# Reading an antibody interface with SPy_0397, change by change

The target is the UPF0298 protein SPy_0397/M5005_Spy0329 from Streptococcus pyogenes serotype M1, and the binder is an antibody Fv.

Target sequence: MFQKQERIGLVVYLYYNRDARKLSKFGDLYYHSKRSRYLIIYINKNDLDTKLEEMRRLKCVKDIRPSAFDDIDRQFVGNLHRDETNNHQKG

Starting antibody: VH: QITLKESGPTLVKPTQTLTLTCTVSGFSLTIYAVNWIRQPPGKALEWLGVIFPDDVKKYNAAFMSRLTITKDNSKNQVVLTMNNMDPVDTATYYCAREGMEDGRMGMDYWGQGTLVTVSS VL: DIQMTQSPSSLSASVGDRVTITCKASQDVDMDVAWYQQKPGKAPKLLIYDASNRFTGVPDRFSGSGYGTDFTFTISSLQPEDIATYFCQQRHYVPVTFGQGTKLEIK

Predicted structure:
Amino acid sequence: MFQKQERIGLVVYLYYNRDARKLSKFGDLYYHSKRSRYLIIYINKNDLDTKLEEMRRLKCVKDIRPSAFDDIDRQFVGNLHRDETNNHQKG
Amino acid sequence: QITLKESGPTLVKPTQTLTLTCTVSGFSLTIYAVNWIRQPPGKALEWLGVIFPDDVKKYNAAFMSRLTITKDNSKNQVVLTMNNMDPVDTATYYCAREGMEDGRMGMDYWGQGTLVTVSS
Amino acid sequence: DIQMTQSPSSLSASVGDRVTITCKASQDVDMDVAWYQQKPGKAPKLLIYDASNRFTGVPDRFSGSGYGTDFTFTISSLQPEDIATYFCQQRHYVPVTFGQGTKLEIK
Repeated sequence: MFQKQERIGLVVYLYYNRDARKLSKFGDLYYHSKRSRYLIIYINKNDLDTKLEEMRRLKCVKDIRPSAFDDIDRQFVGNLHRDETNNHQKG
Repeated sequence: QITLKESGPTLVKPTQTLTLTCTVSGFSLTIYAVNWIRQPPGKALEWLGVIFPDDVKKYNAAFMSRLTITKDNSKNQVVLTMNNMDPVDTATYYCAREGMEDGRMGMDYWGQGTLVTVSS
Repeated sequence: DIQMTQSPSSLSASVGDRVTITCKASQDVDMDVAWYQQKPGKAPKLLIYDASNRFTGVPDRFSGSGYGTDFTFTISSLQPEDIATYFCQQRHYVPVTFGQGTKLEIK
């Protein structure tokens, strides 16, 4: 019987892009916006409280927020089939 | 030329509030973070906190309940306010610029420091 | 909080000697260690950042190395003007913490 492994997405804002490598020990790096200086990382839900506390102690971490990206991805996949792929975003 | 200079009272009575001003020149507070550090006589340096260009602050938890750091970018001033001073807070207080090269530099330029004595 | 433990706490050496100071962090601080020189009555001066990089204008007799928890600072040939107290600093975690210092004297 396989145990369900839930992951939580976090947006980690940095002061400097170079510090992104320091976050790799906390979870899986999904995306790094160099322009906006943030990472999206996925962390095992079981480890979340411990790792979040340590990440907040990092000097290089500006802010940490939940990733709306998981919610958006589920909604976006649904919406994609409804043509919200959206030529009307031009308006 | 990059400079920082601390100014404010040098003698404070117990329970009073200390206000120190760090006046900077040669760089912009919209680009560089500034730290406050103190050194009790004959003892190690203690980091108090930092204010970043976007006004985010990080404080040493040991002082967080009575410490505020603010700034005015247009006046080139960073202000330390510390409530409820005690004789153990007697120290030389420094402001220091955070080095900017990919965040890897330490505190690259320091003010000369100002000794604050807390006594009745 | 991360403790930075320096060794030795004081040191006496002759001009021309090689001087080595170590700093041990209580927890992995990556390479986020800086070294400062502080002369009596003066503010600290940055010498080394990122464990091994010399700050602008710092003579090449000063060097550093280390990663993780163990860091070393070296003066390759001691000069009379190097009399000072030297501090390590970790800046990986808040609060930023300093070693207790190593007082260096010339024989």

Numbering runs sequentially along each chain, without a standard antibody scheme. Antibody residues are marked heavy or light, and all others belong to the target.

The site spans helices carrying Arg18, Arg21, Lys22, Lys25, Glu54 and Arg57, loops carrying Tyr15, Tyr16, Leu58, Lys59 and Val61, and strands carrying Arg37 and Lys62. Each trial is compared with the parent, the best design so far. All structures and binding effects here are computed rather than measured, and they may be mistaken.

## Trial 1: Heavy Glu98 to Gly

Heavy Glu98, in CDR-H3, forms a salt bridge with Lys59. What happens without its side chain?

Prediction: The change is predicted to destabilize the complex, so the parent stays. Glycine makes no lasting target contact, and new backbone hydrogen bonds from the same loop to Arg18 apparently cannot replace the charge pair.

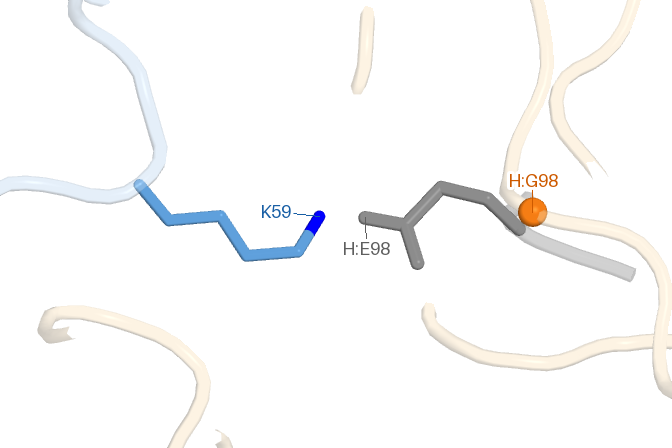
Heavy Glu98 to Gly beside Lys59, with the old side chain gray, the new one orange and target residues blue. These views use one predicted model apiece and draw its polar contacts as dashes; the discussion ignores those that don't recur across predictions.

## Trial 2: Light Gln27 to Asp and light Tyr93 to Asn

Light Gln27 in CDR-L1 grazes Arg57, while light Tyr93 in CDR-L3 hydrogen-bonds to Glu54 and rests against Arg57 and Leu58. How do shorter side chains fare?

Prediction: Together they are predicted to destabilize the complex, and neither is kept. Light Asp27 has no stable partner, and light Asn93 retains only the Arg57 packing. Losing the tyrosine's reach is a plausible cause, though the changes are not tested separately.

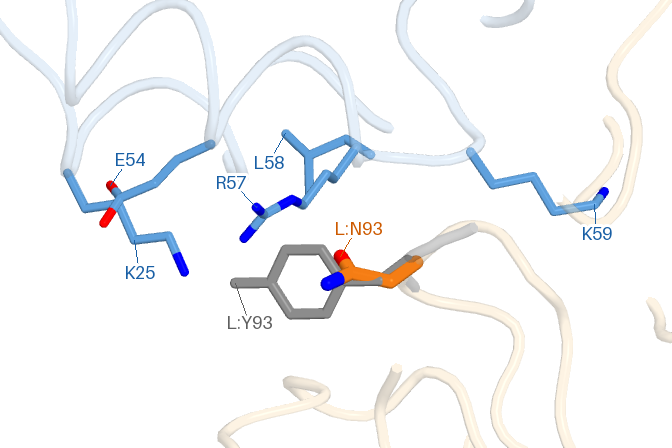
Light Tyr93 to Asn, with Glu54, Arg57 and Leu58.

## Trial 3: Heavy Ile31 to Asp, light Met31 to Asp and light His92 to Leu

Heavy Ile31 in CDR-H1 has no consistent contact, and light Met31 in CDR-L1 skims Arg18 and Arg21. Light His92 in CDR-L3 lies against Lys22 and Leu58 and bonds backbone to backbone with Lys59. What do two acids and a leucine do?

Prediction: This set is predicted to destabilize the complex and is dropped. Light Asp31 gains a salt bridge with Arg21, and light Leu92 preserves the histidine's contacts. CDR-H3 loses its packing against Arg18, which may outweigh the gain.

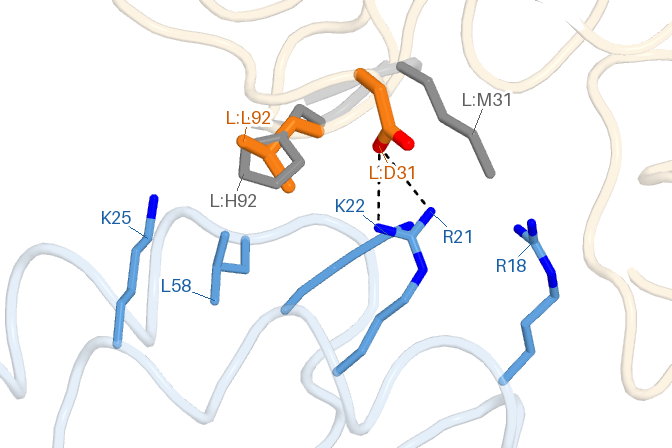
Light His92 to Leu and light Met31 to Asp, with Arg18, Arg21, Lys22 and Leu58.

## Trial 4: Heavy Asp102 to Tyr

Heavy Asp102, in CDR-H3, sits against Arg18. Does an aromatic ring make a difference?

Prediction: Predicted stability is about the same, and the parent stays. The tyrosine reaches both Tyr16 and Arg18, but light Asp50 loses its salt bridge with Arg18, so the effects may cancel.

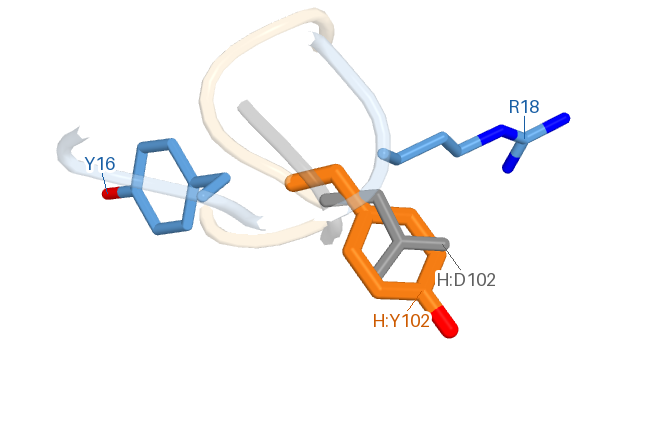
Heavy Asp102 to Tyr, with Tyr16 and Arg18.

## Trial 5: Heavy Asp102 to Tyr, heavy Arg104 to Val and light Asp30 to Ser

Both heavy residues lean on Arg18 from CDR-H3, with heavy Arg104 bringing a like charge close. Light Asp30 in CDR-L1 pairs with Arg21. What if all three become uncharged?

Prediction: The combination is predicted to destabilize the complex greatly and is set aside. No reliable binding pose emerges, so contacts cannot explain the result. Since the tyrosine alone is tolerated, suspicion falls on the other changes or their interplay.

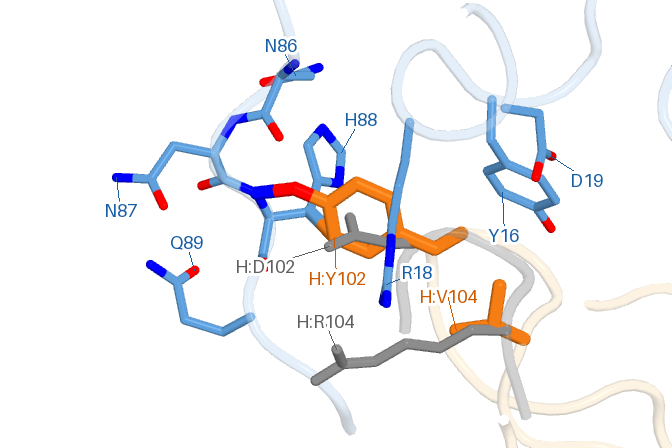
Heavy Asp102 to Tyr and heavy Arg104 to Val near Tyr16, Arg18 and Asp19, with the old binder overlaid on the new pose.

## Trial 6: Light His92 to Asp

Light His92 touches Lys22 and Leu58 while its backbone bonds to that of Lys59. How does an acid fit here?

Prediction: It is predicted to destabilize the complex severely, and the parent stays. The pose is too uncertain to read. One possibility is that a short, charged side chain pays heavily for shedding water beside hydrophobic Leu58.

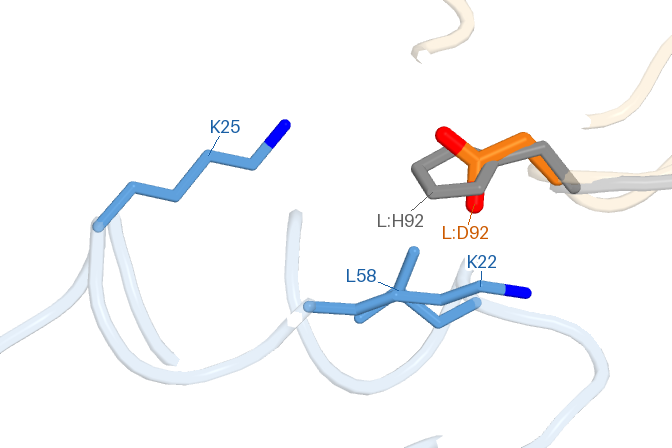
Light His92 to Asp, with Lys22, Lys25 and Leu58.

## Trial 7: Heavy Phe52 to Tyr, heavy Asp54 to Ser and heavy Asp102 to Gly

In CDR-H2, heavy Phe52 lies against Tyr15 and heavy Asp54 forms a salt bridge with Lys62. Heavy Asp102 touches Arg18. What comes of adding hydroxyls and removing acids?

Prediction: Little change in stability is predicted, so the set is not kept. Heavy Tyr52 adds a hydrogen bond to Lys59, while heavy Gly102 only brushes the target. Heavy Ser54 trades Lys62 for the target's tail, Gln89 to Gly91, which may compensate, although chain ends are often mobile.

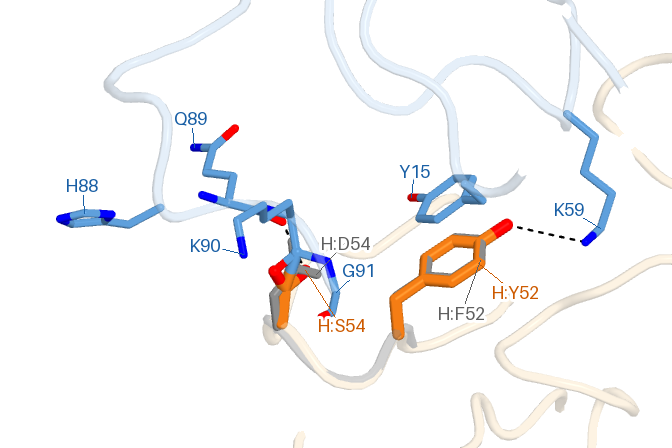
Heavy Asp54 to Ser and heavy Phe52 to Tyr near Tyr15, Lys59 and Gln89 through Gly91, with the old binder overlaid on the new pose.

## Trial 8: Light Met31 to Asp

Light Met31 makes only glancing contact with Arg18 and Arg21. What does aspartate do by itself?

Prediction: Alone, it is predicted to destabilize the complex and is not kept. Light Asp31 bridges to Arg21, but light Asp30 loses that same partner and light His92 slips off Lys22. The new salt bridge seems merely to replace an existing one.

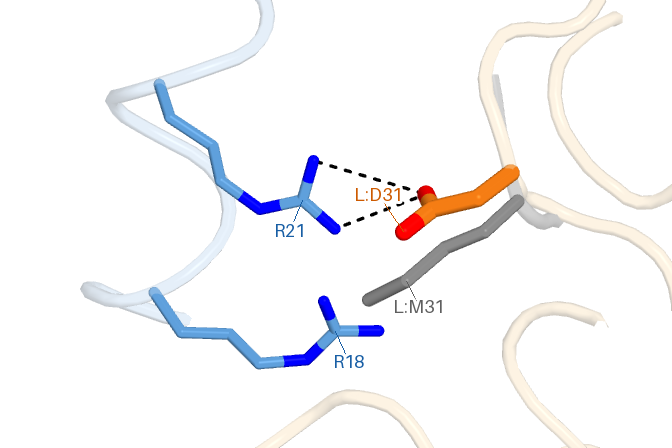
Light Met31 to Asp, with Arg18 and Arg21.

## Trial 9: Heavy Ala33 to Glu, heavy Met105 to Gly and light Met31 to Asp

Neither heavy Ala33 in CDR-H1 nor heavy Met105 in CDR-H3 holds a target contact, and light Met31 skims Arg18 and Arg21. How do these changes behave together?

Prediction: They are predicted to stabilize the complex greatly, and all three enter the new parent. Heavy Glu33 forms a salt bridge with Lys59 and a hydrogen bond to Tyr16. Light Asp31 takes Arg21, while light Asp30 now finds Lys25. The glutamate is a likely contributor, but its share is not isolated, and heavy Gly105 could reshape its loop without touching the target.

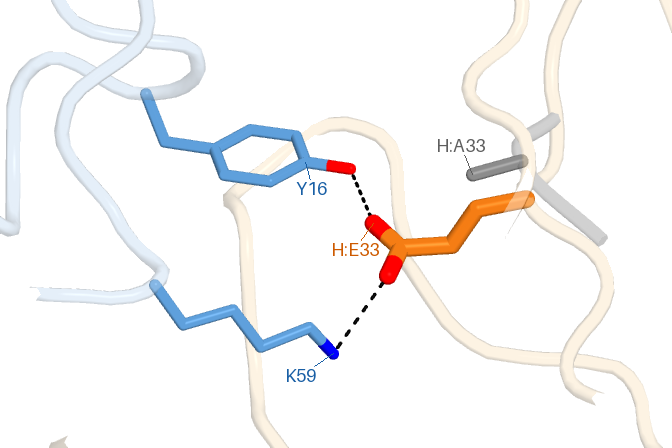
Heavy Ala33 to Glu, with Tyr16 and Lys59.

## Trial 10: Heavy Glu33 to Ile, heavy Phe52 to Leu and heavy Lys58 to Gln

Heavy Glu33 engages Tyr16 and Lys59. In CDR-H2, heavy Phe52 meets Tyr15 and Lys59, and heavy Lys58 hydrogen-bonds to the backbone of Leu58, Lys59 and Val61. What follows from replacing all three?

Prediction: The trio is predicted to destabilize the complex sharply and is discarded. Heavy Ile33 hardly reaches the target, heavy Leu52 keeps only Tyr15, and heavy Gln58 bonds only to the Lys59 backbone. Thinning the network around Lys59 probably explains the loss.

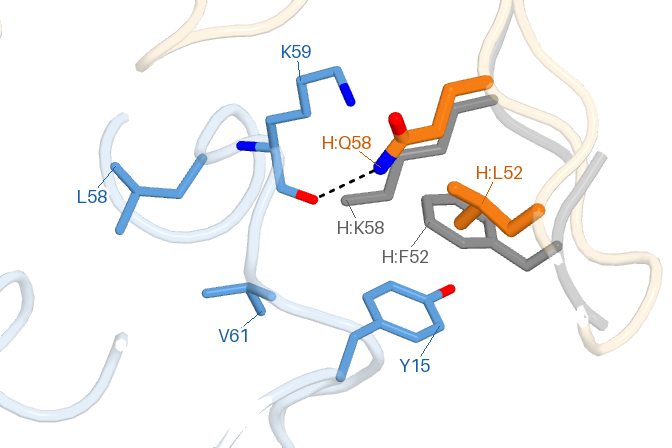
Heavy Lys58 to Gln and heavy Phe52 to Leu, with Tyr15, Leu58, Lys59 and Val61.

## Trial 11: Heavy Glu98 to Gly, light His92 to Leu and light Val96 to Leu

Heavy Glu98 pairs with Lys59, which light Val96 in CDR-L3 just brushes. Light His92 rests on Lys22 and Leu58. What is the net effect of a glycine and two leucines?

Prediction: The complex is predicted to be about as stable as before, so the parent stays. Light Leu92 keeps the histidine's contacts, and light Leu96 presses against Lys59. Unlike in trial 1, heavy Glu33 is available to Lys59, which, along with the added packing, may cushion the lost salt bridge.

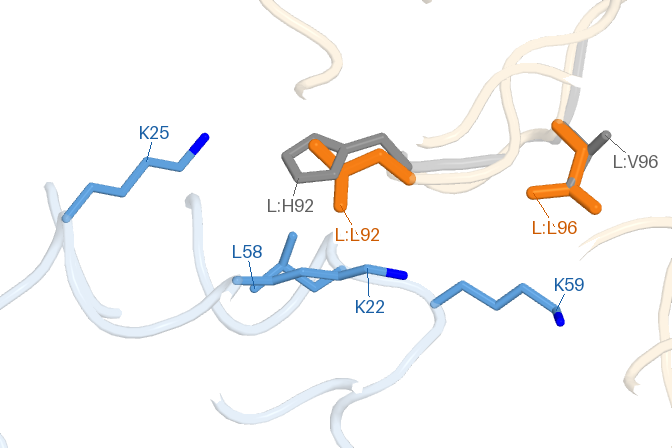
Light His92 to Leu and light Val96 to Leu near Lys22, Leu58 and Lys59, with the old binder overlaid on the new pose.

## Trial 12: Heavy Arg104 to Leu

In this parent, heavy Arg104 only grazes Arg18. Does its charge matter?

Prediction: Predicted stability holds roughly level, and the change is not kept. Heavy Leu104 bonds to Arg18 through its backbone, suggesting that neither side chain contributes much.

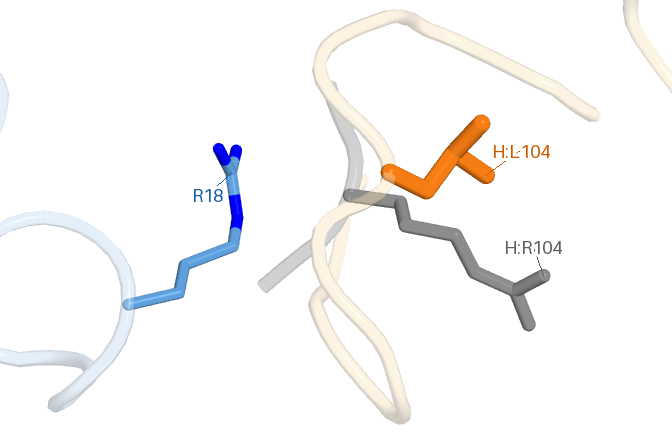
Heavy Arg104 to Leu, with Arg18.

## Trial 13: Heavy Val56 to Asp

Heavy Val56, in CDR-H2, rests against Tyr15. How does an acid of similar size compare?

Prediction: Aspartate is predicted to stabilize the complex and joins the parent. It keeps the Tyr15 packing, adds a hydrogen bond to that residue and contacts Lys62. A carboxylate plausibly suits a spot between a tyrosine hydroxyl and a positive charge.

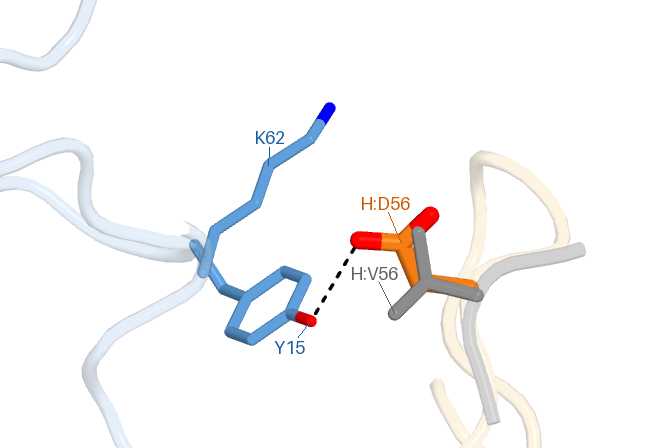
Heavy Val56 to Asp, with Tyr15 and Lys62.

## Trial 14: Heavy Met100 to Gly and heavy Arg104 to Pro

Within CDR-H3, heavy Met100 skims Tyr16 and heavy Arg104 now lies against Arg18. What do glycine and proline do to this loop's fit?

Prediction: The pair is predicted to stabilize the complex slightly, and both carry forward. Heavy Pro104 accepts a backbone hydrogen bond from Arg18, while heavy Gly100 makes only faint contact. Heavy Glu33 engages Tyr16 more closely and heavy Asn35 bonds to Lys59, so the loops may simply settle better.

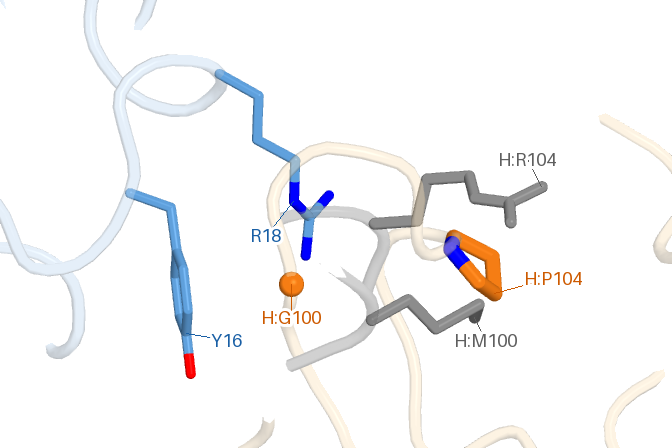
Heavy Arg104 to Pro and heavy Met100 to Gly, with Tyr16 and Arg18.

## Trial 15: Heavy Ile31 to Asp and light His92 to Leu

Heavy Ile31 brushes Tyr16. Light His92 now hydrogen-bonds to Lys25, alongside its contacts with Leu58 and the Lys59 backbone. How does this parent respond?

Prediction: No clear shift in stability is predicted, and the parent stays. Heavy Asp31 remains peripheral. Light Leu92 exchanges the Lys25 bond for packing against Lys22, apparently an even trade.

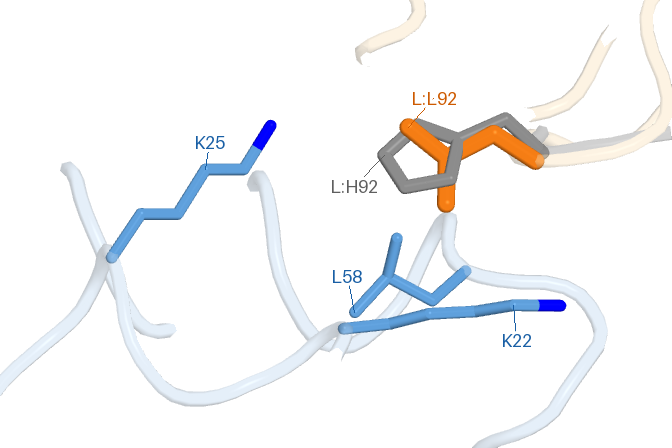
Light His92 to Leu, with Lys22, Lys25 and Leu58.

## Trial 16: Heavy Pro104 to Trp and light Tyr93 to Asp

Heavy Pro104 bonds to Arg18 through its backbone. Light Tyr93 hydrogen-bonds to Glu54 and covers Arg57 and Leu58. What if one grows and the other shrinks?

Prediction: The two are predicted to leave stability much as it is, and neither is kept. Heavy Trp104 scarcely meets Arg18, while light Asp93 forms a salt bridge with Arg57. That pairing may repay the lost ring in a way that asparagine in trial 2 cannot.

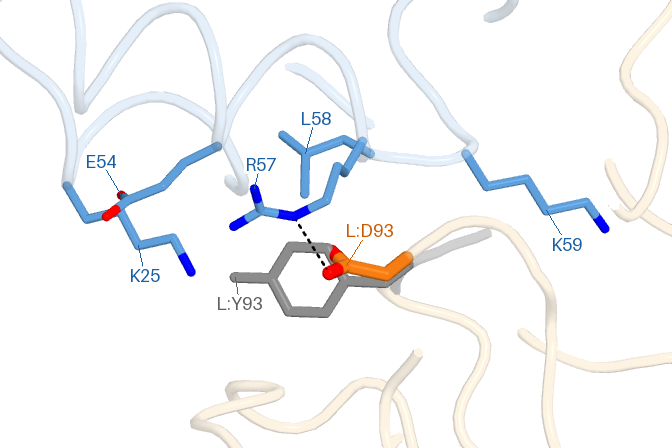
Light Tyr93 to Asp, with Glu54, Arg57 and Leu58.

## Trial 17: Light Arg91 to Asp

Light Arg91, in CDR-L3, sits near the like charges of Arg18, Lys22 and Lys59. What does reversing its charge do?

Prediction: Stability is predicted to be essentially unchanged, so the parent stays. Light Asp91 removes the like-charge encounters but only grazes Lys59. It may be too short to form a salt bridge, though the contacts do not explain why relieving repulsion gains nothing.

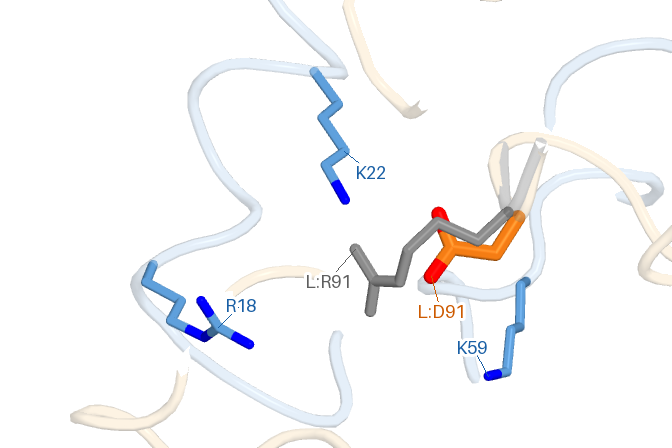
Light Arg91 to Asp, with Arg18, Lys22 and Lys59.

## The best design and what the target wants

The trial 14 design ranks best, with a complex predicted to be far more stable than the starting one. It carries heavy Ala33 to Glu, heavy Val56 to Asp, heavy Met100 to Gly, heavy Arg104 to Pro, heavy Met105 to Gly and light Met31 to Asp.

Final antibody: VH: QITLKESGPTLVKPTQTLTLTCTVSGFSLTIYEVNWIRQPPGKALEWLGVIFPDDDKKYNAAFMSRLTITKDNSKNQVVLTMNNMDPVDTATYYCAREGGEDGPGGMDYWGQGTLVTVSS VL: DIQMTQSPSSLSASVGDRVTITCKASQDVDDDVAWYQQKPGKAPKLLIYDASNRFTGVPDRFSGSGYGTDFTFTISSLQPEDIATYFCQQRHYVPVTFGQGTKLEIK

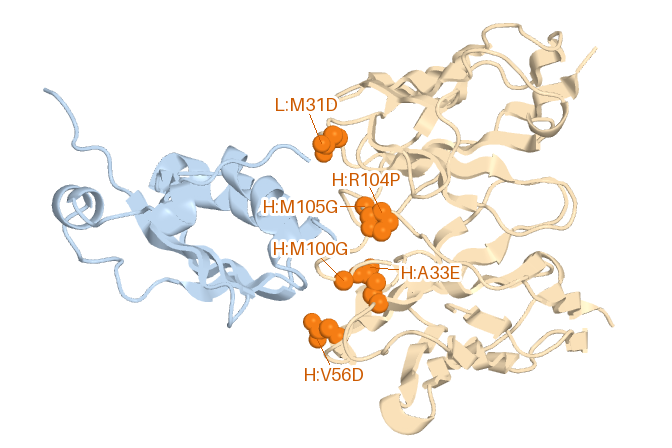
The whole final complex, with the target pale blue, the binder pale orange and side chains that differ from the start as orange spheres.

The predictions favor acids placed where they can reach a partner on this positive surface. Heavy Glu33 and heavy Glu98 converge on Lys59, heavy Asp54 pairs with Lys62, and heavy Glu101 meets Arg37. Light Asp30 takes Lys25, light Asp32 takes Lys22, and light Asp31 and light Asp50 share Arg21.

Around these charges, the favored design holds Tyr15 with aromatic heavy Phe52 and hydrogen-bonding heavy Asp56, while heavy Lys58 reaches the target's backbone. Light position 92 accepts histidine or leucine beside Leu58. Light position 93 suits tyrosine, or possibly an acid that pairs with Arg57. Heavy position 104 tolerates varied side chains, and in the best design it holds Arg18 through its backbone.

The predictions argue against aspartate at light position 92, against stripping away the partners of Lys59, and against adding an acid that only displaces its neighbor. Negative charge appears most useful when it adds an interaction and leaves the surrounding packing intact.